The target was a bacterial chorismate mutase.

Target sequence: MIRGIRGATSVEADTREEVLAATAELLREVLQRNDVTDLERVSSAFFTTTPDLTSCFPAEAARGVGFGAVPLLCASEIDVAGALPRLIRVLLHVDTPLGQHDVQHVYLHRAKALRPDLGEAQ

Starting binder, a 93-residue minibinder: HHHDLEERKRRMRRIARDTIRRMKERHERAGMSDRLRRFLDAAQRALDRRIDRWEGGDREPPGARVLMPDMAADDGDGMVPMTVELYDPDADR

Backbone model:
Amino acid sequence: MIRGIRGATSVEADTREEVLAATAELLREVLQRNDVTDLERVSSAFFTTTPDLTSCFPAEAARGVGFGAVPLLCASEIDVAGALPRLIRVLLHVDTPLGQHDVQHVYLHRAKALRPDLGEAQ
Amino acid sequence: HHHDLEERKRRMRRIARDTIRRMKERHERAGMSDRLRRFLDAAQRALDRRIDRWEGGDREPPGARVLMPDMAADDGDGMVPMTVELYDPDADR
Repeated sequence: MIRGIRGATSVEADTREEVLAATAELLREVLQRNDVTDLERVSSAFFTTTPDLTSCFPAEAARGVGFGAVPLLCASEIDVAGALPRLIRVLLHVDTPLGQHDVQHVYLHRAKALRPDLGEAQ
Repeated sequence: HHHDLEERKRRMRRIARDTIRRMKERHERAGMSDRLRRFLDAAQRALDRRIDRWEGGDREPPGARVLMPDMAADDGDGMVPMTVELYDPDADR
């Protein structure tokens, strides 16, 4: 069954180094927490950023995590007043036996504020 | 410069077409939702139109505005406007 698995993280500055490192960290956590070991099960990966991140495409980090065969799209979010800045979001579509309520969405660093019910349990 | 721009447009169209085709193929193995199909079709059309109007002032074409599944919504019901951008994985090879 295809399930959408979401994640988000943040950077402190719009630099290529920070964006790529934060994206790779997020992807590894999403894969690990959902026991995704075969990336052929990943049907697509969508990456979005807040519009203040322009230094590089986050999708570039996915190649180093093993996503070379996974089709990727990047998008820039609209500029919403009061929204958290410098965020990177991911949506993976994964063929998994996990139920819709059993997948583990991942919120790191300042993005934990988006899902306080998930990010601060430990 | 016409030759360079025309070749860049052909490359960008090929990247968009290949990416969306591969997503459709991988999703069809497990069943594709109508929302995702509508998004991928709309993204293809929007990217094609944006590439056609691109006059080559930037290194990359500007992104295309489409309704995309809401990345913040857990239930997946919402669609929000986003600017979809082409990532060329081979740009630096």

All structures and binding outcomes described here came from computational prediction, and none was measured.

Design 1 made the replacement M32L in a binder loop, where methionine had no steady contact with the target. It was predicted to be harmless. Leucine made no lasting contact either, so this similar hydrophobic residue probably had little to alter. The starting binder remained the baseline.

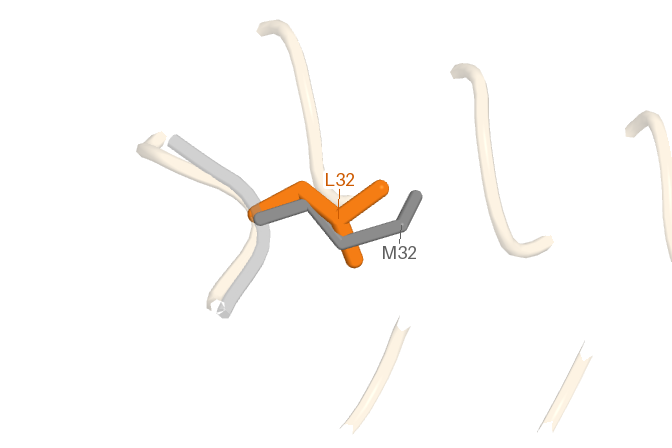
M32L, with no target residue close enough to draw; close-ups show old side chains in gray, new ones in orange and target residues in blue. Each close-up shows one of several predicted models, with close polar atoms joined by dashes; the text follows the consensus of the predictions, so the two can differ.

Design 2 combined A73L and T83Y. The binder's loop residue A73 had hydrogen-bonded through its backbone to target R6, while T83, in the second strand, paired backbone to backbone with target S76. The design scored below the baseline and was dropped. Y83 kept the pairing, but the new leucine lost the bond to R6, and binder M68 came off target A75. The bulkier leucine may have shifted the loop, though either replacement could have been responsible.

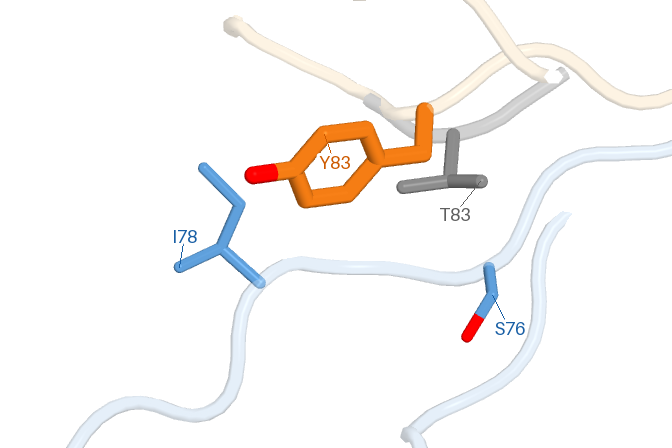
T83Y beside target S76 and I78.

Design 3 introduced M12Y in the binder's first helix, at a position with no regular target contact. The calculation favored it, and it became the baseline. Tyrosine also stayed clear of the target, so contacts did not explain the gain; an effect on the binder's own fold was possible.

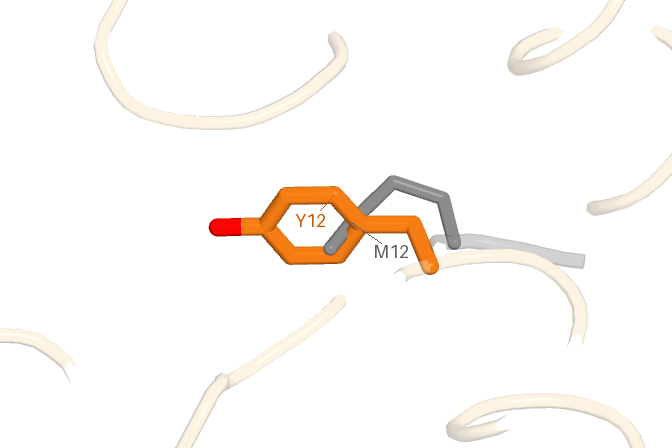
M12Y, with no target residue near enough to be shown.

Design 4 carried G76D, E85Y and L86P. In the binder, loop residue G76 had no stable contact, strand residue E85 lay against target F57 and paired with the backbone of target C74, and loop residue L86 only grazed F57.

Together they were predicted to be helpful, and all were carried forward. Y85 kept both interactions, D76 brushed target R6, and P86 had no persistent contact. Binder P69, V84 and Y87 gained packing against target F46, L73 and C74, respectively, while binder T19 left L73. An aromatic ring plausibly suited F57 better than a carboxylate, and proline may have stiffened the strand's exit, but neither was tested alone.

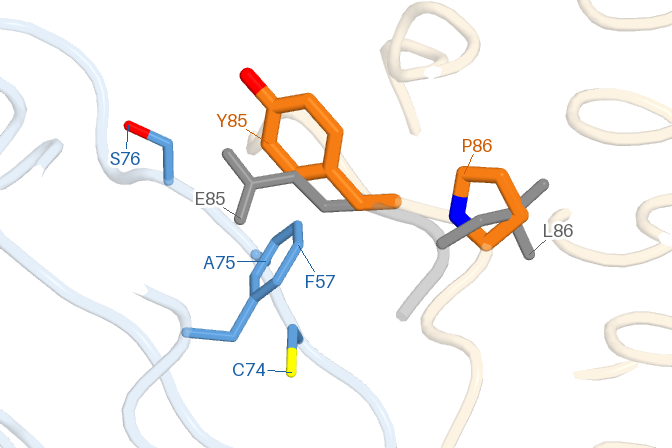
E85Y and L86P with target F57, C74, A75 and S76.

Design 5 made R26H and H27N in the first helix and M71F in a loop. Binder R26 had formed a salt bridge with target E40, hydrogen-bonded to the backbone of V42 and A69, and both bonded to and rested against S43, next to its contact with P71. Binder H27 had touched target S43 and H93 and bonded to S44. Binder M71 had lain among target F46, T48, R89, V90 and L91, its backbone bonded to R6.

The design scored far below the baseline and was discarded. H26 retained only packing on target S43 and P71, N27 only a hydrogen bond to S43, and F71 only contact with L91. Histidine probably lacked the reach for arginine's polar network, and a rigid ring may have fitted poorly where methionine could bend. The loss could not be divided among the replacements.

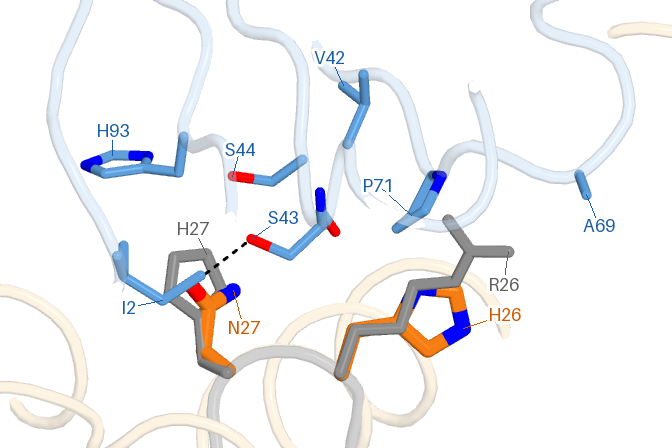
R26H and H27N near target V42, S43, S44, A69, P71 and H93.

Design 6 combined R22M, R26V and Y85L. Binder R22, in the first helix, had bonded to the backbone of target A69 and leaned on P71. R26 held its polar network around target E40, and Y85 sat against target F57 while pairing with C74.

The calculation strongly disfavored the set, and the baseline stood. M22 kept only the contact with target P71, and V26 only that with S43. L85 preserved its predecessor's interactions and added packing on target C74 and A75. Losing R26 was a likely cause, since this design and the previous one both removed its hydrogen bonds, although neither isolated it.

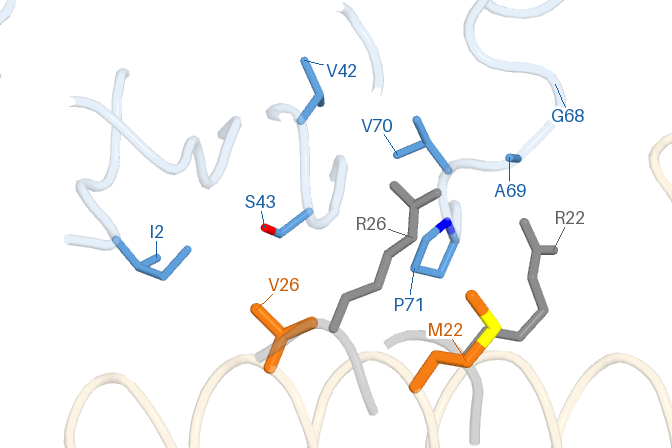
R26V and R22M near target V42, S43, A69, V70 and P71.

Design 7 placed A91R and R93Y in the binder's C-terminal loop, where neither old residue had a steady target contact in the baseline. It scored above the baseline and took its place. Y93 settled against target F57 and E60, while R91 just reached target R63. Binder D92 moved away from the like charge of target E60, and binder P81 gained contact with target I78. Aromatic packing and reduced repulsion could both have contributed, with the credit belonging to the pair.

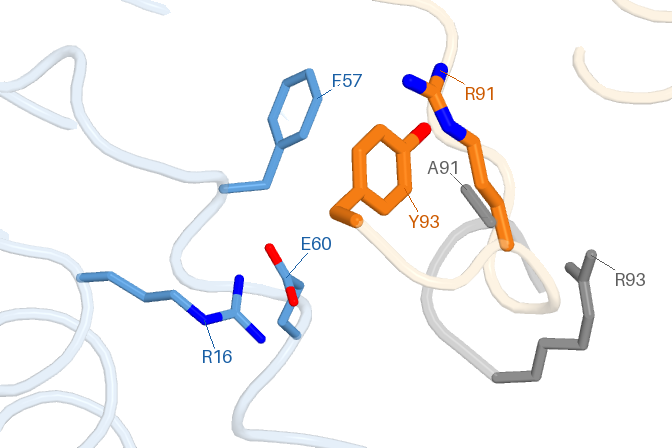
R93Y and A91R with target R16, F57 and E60, the old binder laid onto the new pose.

Design 8 made R29P in the first helix, where arginine had only skimmed target E40. This was predicted to be harmless, and the baseline was unchanged. Proline made no steady contact. Binder H27 gained target I2, while binder M68 lost target T48 and L73 and binder D70 lost its bond to R6. Proline usually disrupts helices, but may have been tolerated this close to the helix's end.

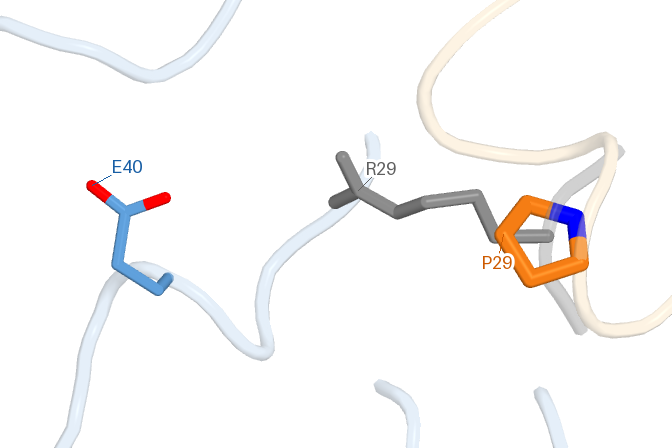
R29P beside target E40.

Design 9 paired M23Q with D74N. Binder M23, in the first helix, had nestled among target S44, F46, P71, L72 and L73, whereas loop residue D74 had only marginal contact with target R6 and H105. The pair was predicted to be very harmful and was not kept. Q23 still touched target S44 and P71 but lost F46, L72 and L73, and N74 remained marginal. A polar amide on this hydrophobic patch was the likelier cause, though the loss of aspartate's charge could not be excluded.

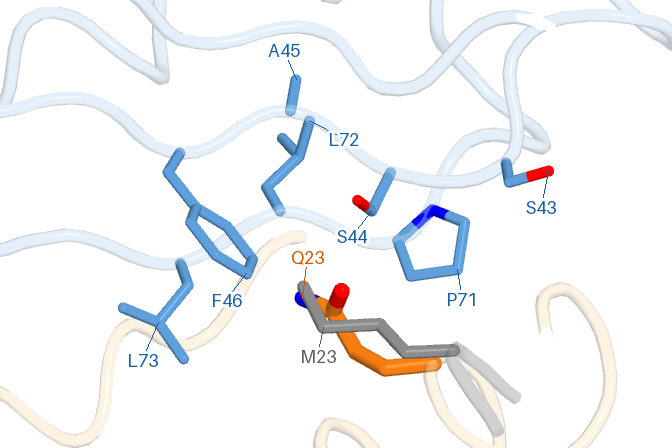
M23Q among target S44, F46, P71, L72 and L73.

Design 10 introduced F39A and D92Y. Binder F39, in the second helix, had covered target F46 and L73, and loop residue D92 had lightly touched target R63. The result scored far below the baseline and was set aside. A39 no longer reached the target, and binder M68 lost target T48 and L73. Y92 gained packing on target F57 and E60. Removing the phenyl ring probably left a hydrophobic gap that new contacts at the tail could not offset.

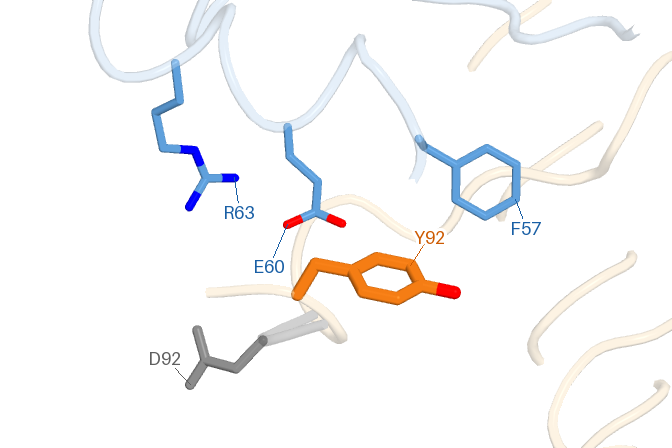
D92Y with target F57, E60 and R63.

Design 11 made H27Y and V84F. Binder H27 had rested on target S43 and H93 and bonded to S44, while V84, in the second strand, touched target L73. The calculation strongly disfavored this design, leaving the baseline in place.

Both new residues made more contacts. Y27 added target I2 and a hydrogen bond to H93, and F84 added target F46 and A75. However, binder L36 lost target F46, binder F39 lost L73, and binder R26 lost its bond to the E40 backbone. The larger rings may have crowded out established packing.

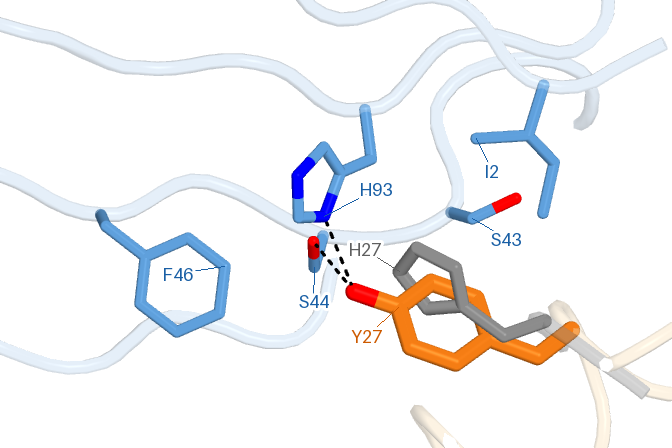
H27Y among target I2, S43, S44, F46 and H93.

Design 12 made D75E at a binder loop position without steady target contact. It scored about level with the baseline and was not adopted. Glutamate only brushed target Q100, consistent with a peripheral site where a longer side chain of the same charge mattered little.

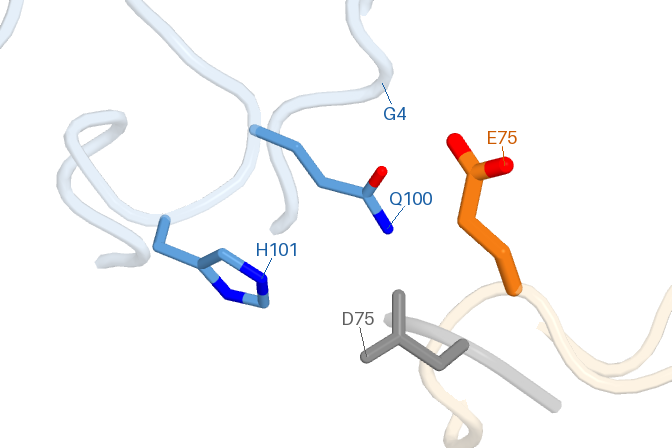
D75E near target G4, Q100 and H101.

Design 13 put D90P in the C-terminal loop, where aspartate had grazed target R63. The replacement was predicted to be harmful and was dropped. Proline grazed R63 too, but binder Y87 lost its packing and hydrogen bond with target E60, and binder Y93 left F57. Proline probably reshaped the tail, at a cost that outweighed gains such as a salt bridge from binder D88 to target R63.

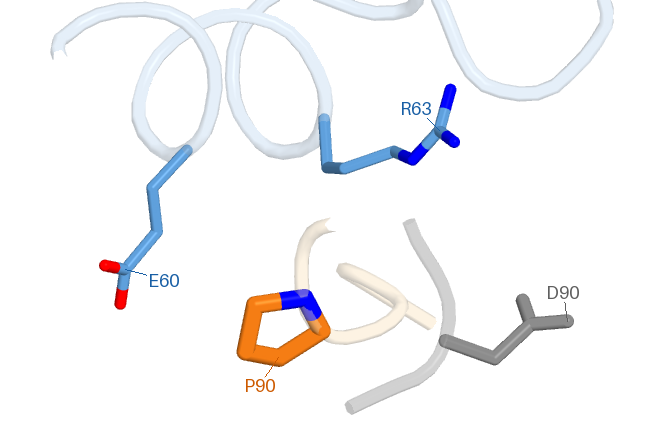
D90P beside target E60 and R63.

Design 14 made L40A in the second helix, where leucine had no consistent target contact. It scored far below the baseline, which was retained. Alanine made no contact either, yet binder M23 lost target L72, and binder R26 lost its bonds to the backbone of target L39 and E40. Binder L40 likely supported the packing that positioned the first helix.

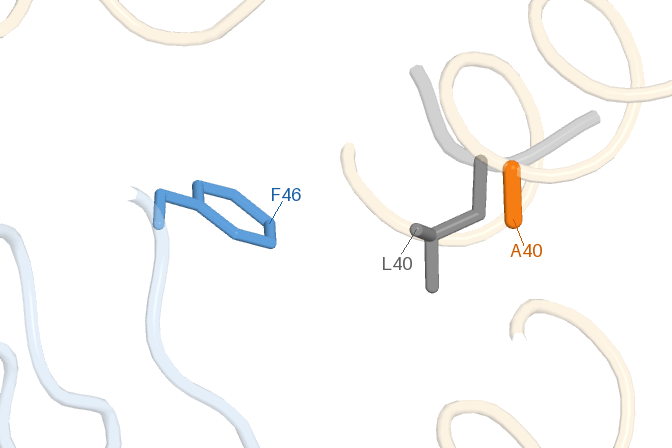
L40A with target F46.

Design 15 tested T83Q alone, at the strand position paired with the backbone of target S76. It was disfavored by the calculation and not kept. Glutamine preserved the pairing, while binder M68 lost target L73. These contacts offered little explanation, but together with design 2 the result suggested that threonine suited this strand particularly well.

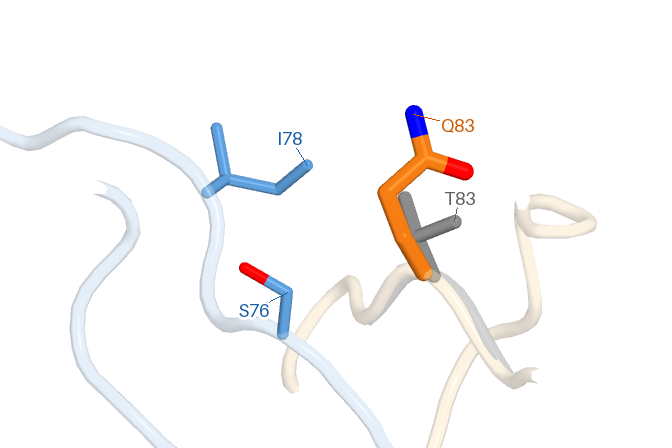
T83Q beside target S76 and I78.

Design 16 combined G31W, F39Y and Y85F. The binder's loop residue G31 had skimmed target I2, F39 had packed against target F46 and L73, and Y85 had met F57 and paired with C74.

The set was predicted to be very harmful and was discarded. W31 remained marginal, and F85 kept the old interactions while adding target A75 and S76. Y39 lost target L73, and binder M68 lost F46 and T48. A hydroxyl may have been unwelcome in this hydrophobic cluster, though replacing the flexible glycine could also have strained the loop.

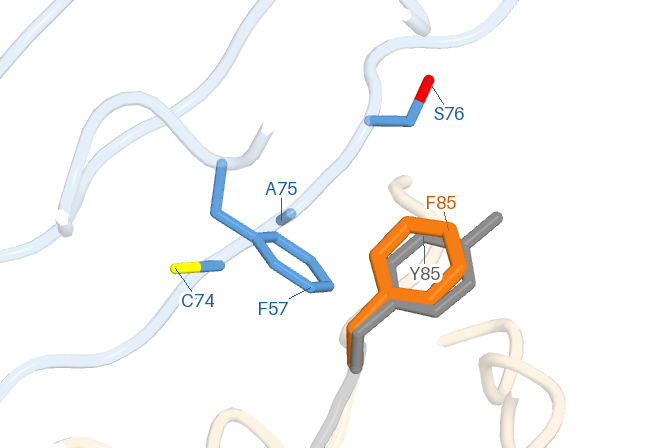
Y85F with target F57, C74, A75 and S76.

Design 17 paired A30N with T83I. Binder A30, at the end of the first helix, had touched target I2 and D95, and T83 paired with target S76. It scored below the baseline and was not adopted. N30 kept its contacts and added a hydrogen bond to target S43. I83 kept the pairing and reached target I78, while binder M82 lost A75. Threonine's removal may again have mattered, and isoleucine's similar branching did not rescue the design.

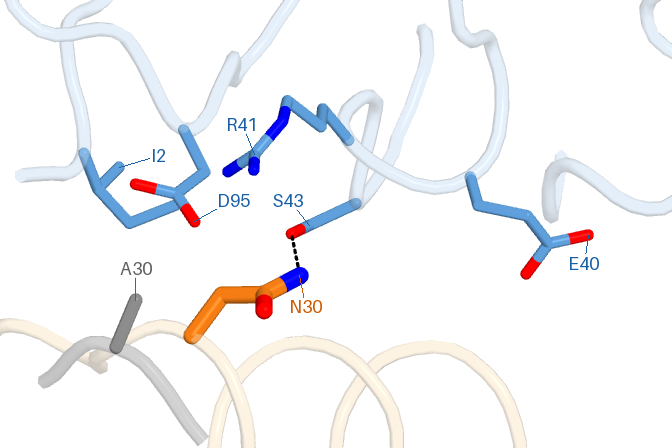
A30N near target I2, E40, S43 and D95.

Design 18 made A73T, at the binder loop residue whose backbone bonded to target R6. The calculation was indifferent to it, so the baseline stayed. Threonine preserved the bond, unlike leucine in design 2, suggesting that the loop could accommodate a modest increase in size.

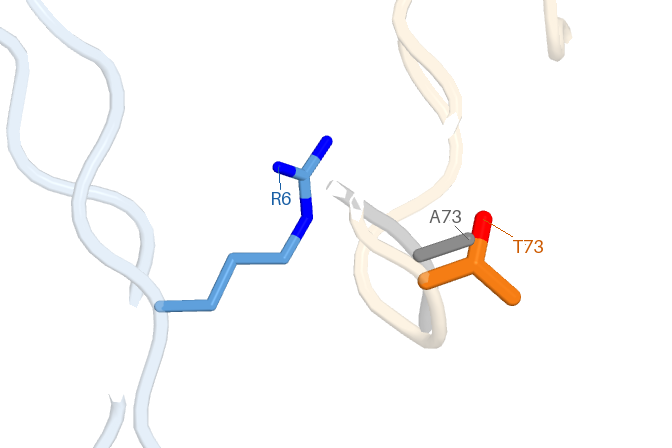
A73T beside target R6.

Design 19 tested R22M alone, removing the arginine that bonded to the backbone of target A69 and rested on P71. It was predicted to be harmless but was not carried forward. Methionine kept the packing without the hydrogen bond, which therefore seemed dispensable. This pointed to R26V or Y85L as the main source of the loss in design 6.

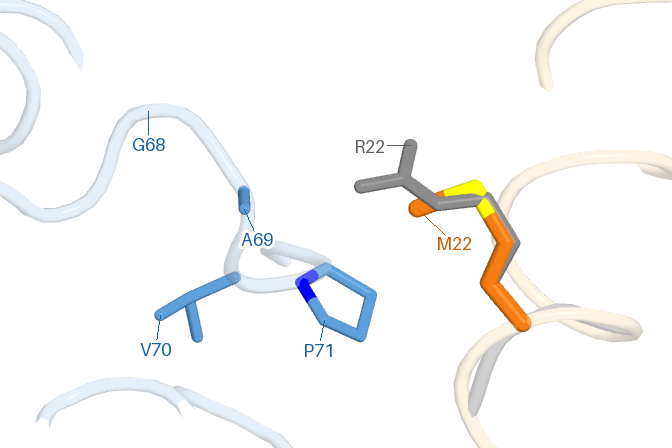
R22M near target G68, A69, V70 and P71.

The best overall was design 7, carrying M12Y, G76D, E85Y, L86P, A91R and R93Y. It scored far above the starting binder, and its interface was predicted with confidence.

Final sequence: HHHDLEERKRRYRRIARDTIRRMKERHERAGMSDRLRRFLDAAQRALDRRIDRWEGGDREPPGARVLMPDMAADDDDGMVPMTVYPYDPDRDY

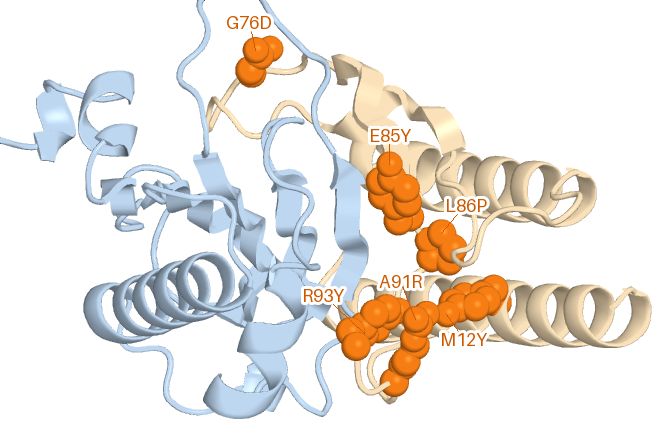
The final complex, with the target in pale blue, the binder in pale orange and side chains that differ from the start as orange spheres.

The predictions favored covering the target's hydrophobic strand surface around F46 and L73 with binder M23, L36, F39, M68, M71 and V84, apparently supported from behind by L40. Designs that made these positions smaller, more polar or bulkier fared poorly, although most carried other replacements too. Beside that patch, the calculation favored keeping R26 to hydrogen-bond with the backbone of target L39, E40 and V42, and H27 to meet target S43, S44 and H93.

The favored binder also paired its second strand with target C74 and S76, kept threonine at 83, and held target R6 through the backbone of loop residues 70 and 73. Its tyrosines at 85, 87 and 93 gathered around target F57, with the latter two also reaching E60. Binder positions 22, 29, 32, 73 and 75 each tolerated a replacement. The predictions argued against proline at 90, against trimming L40 merely because it missed the target, and against adding contacts at the expense of existing packing.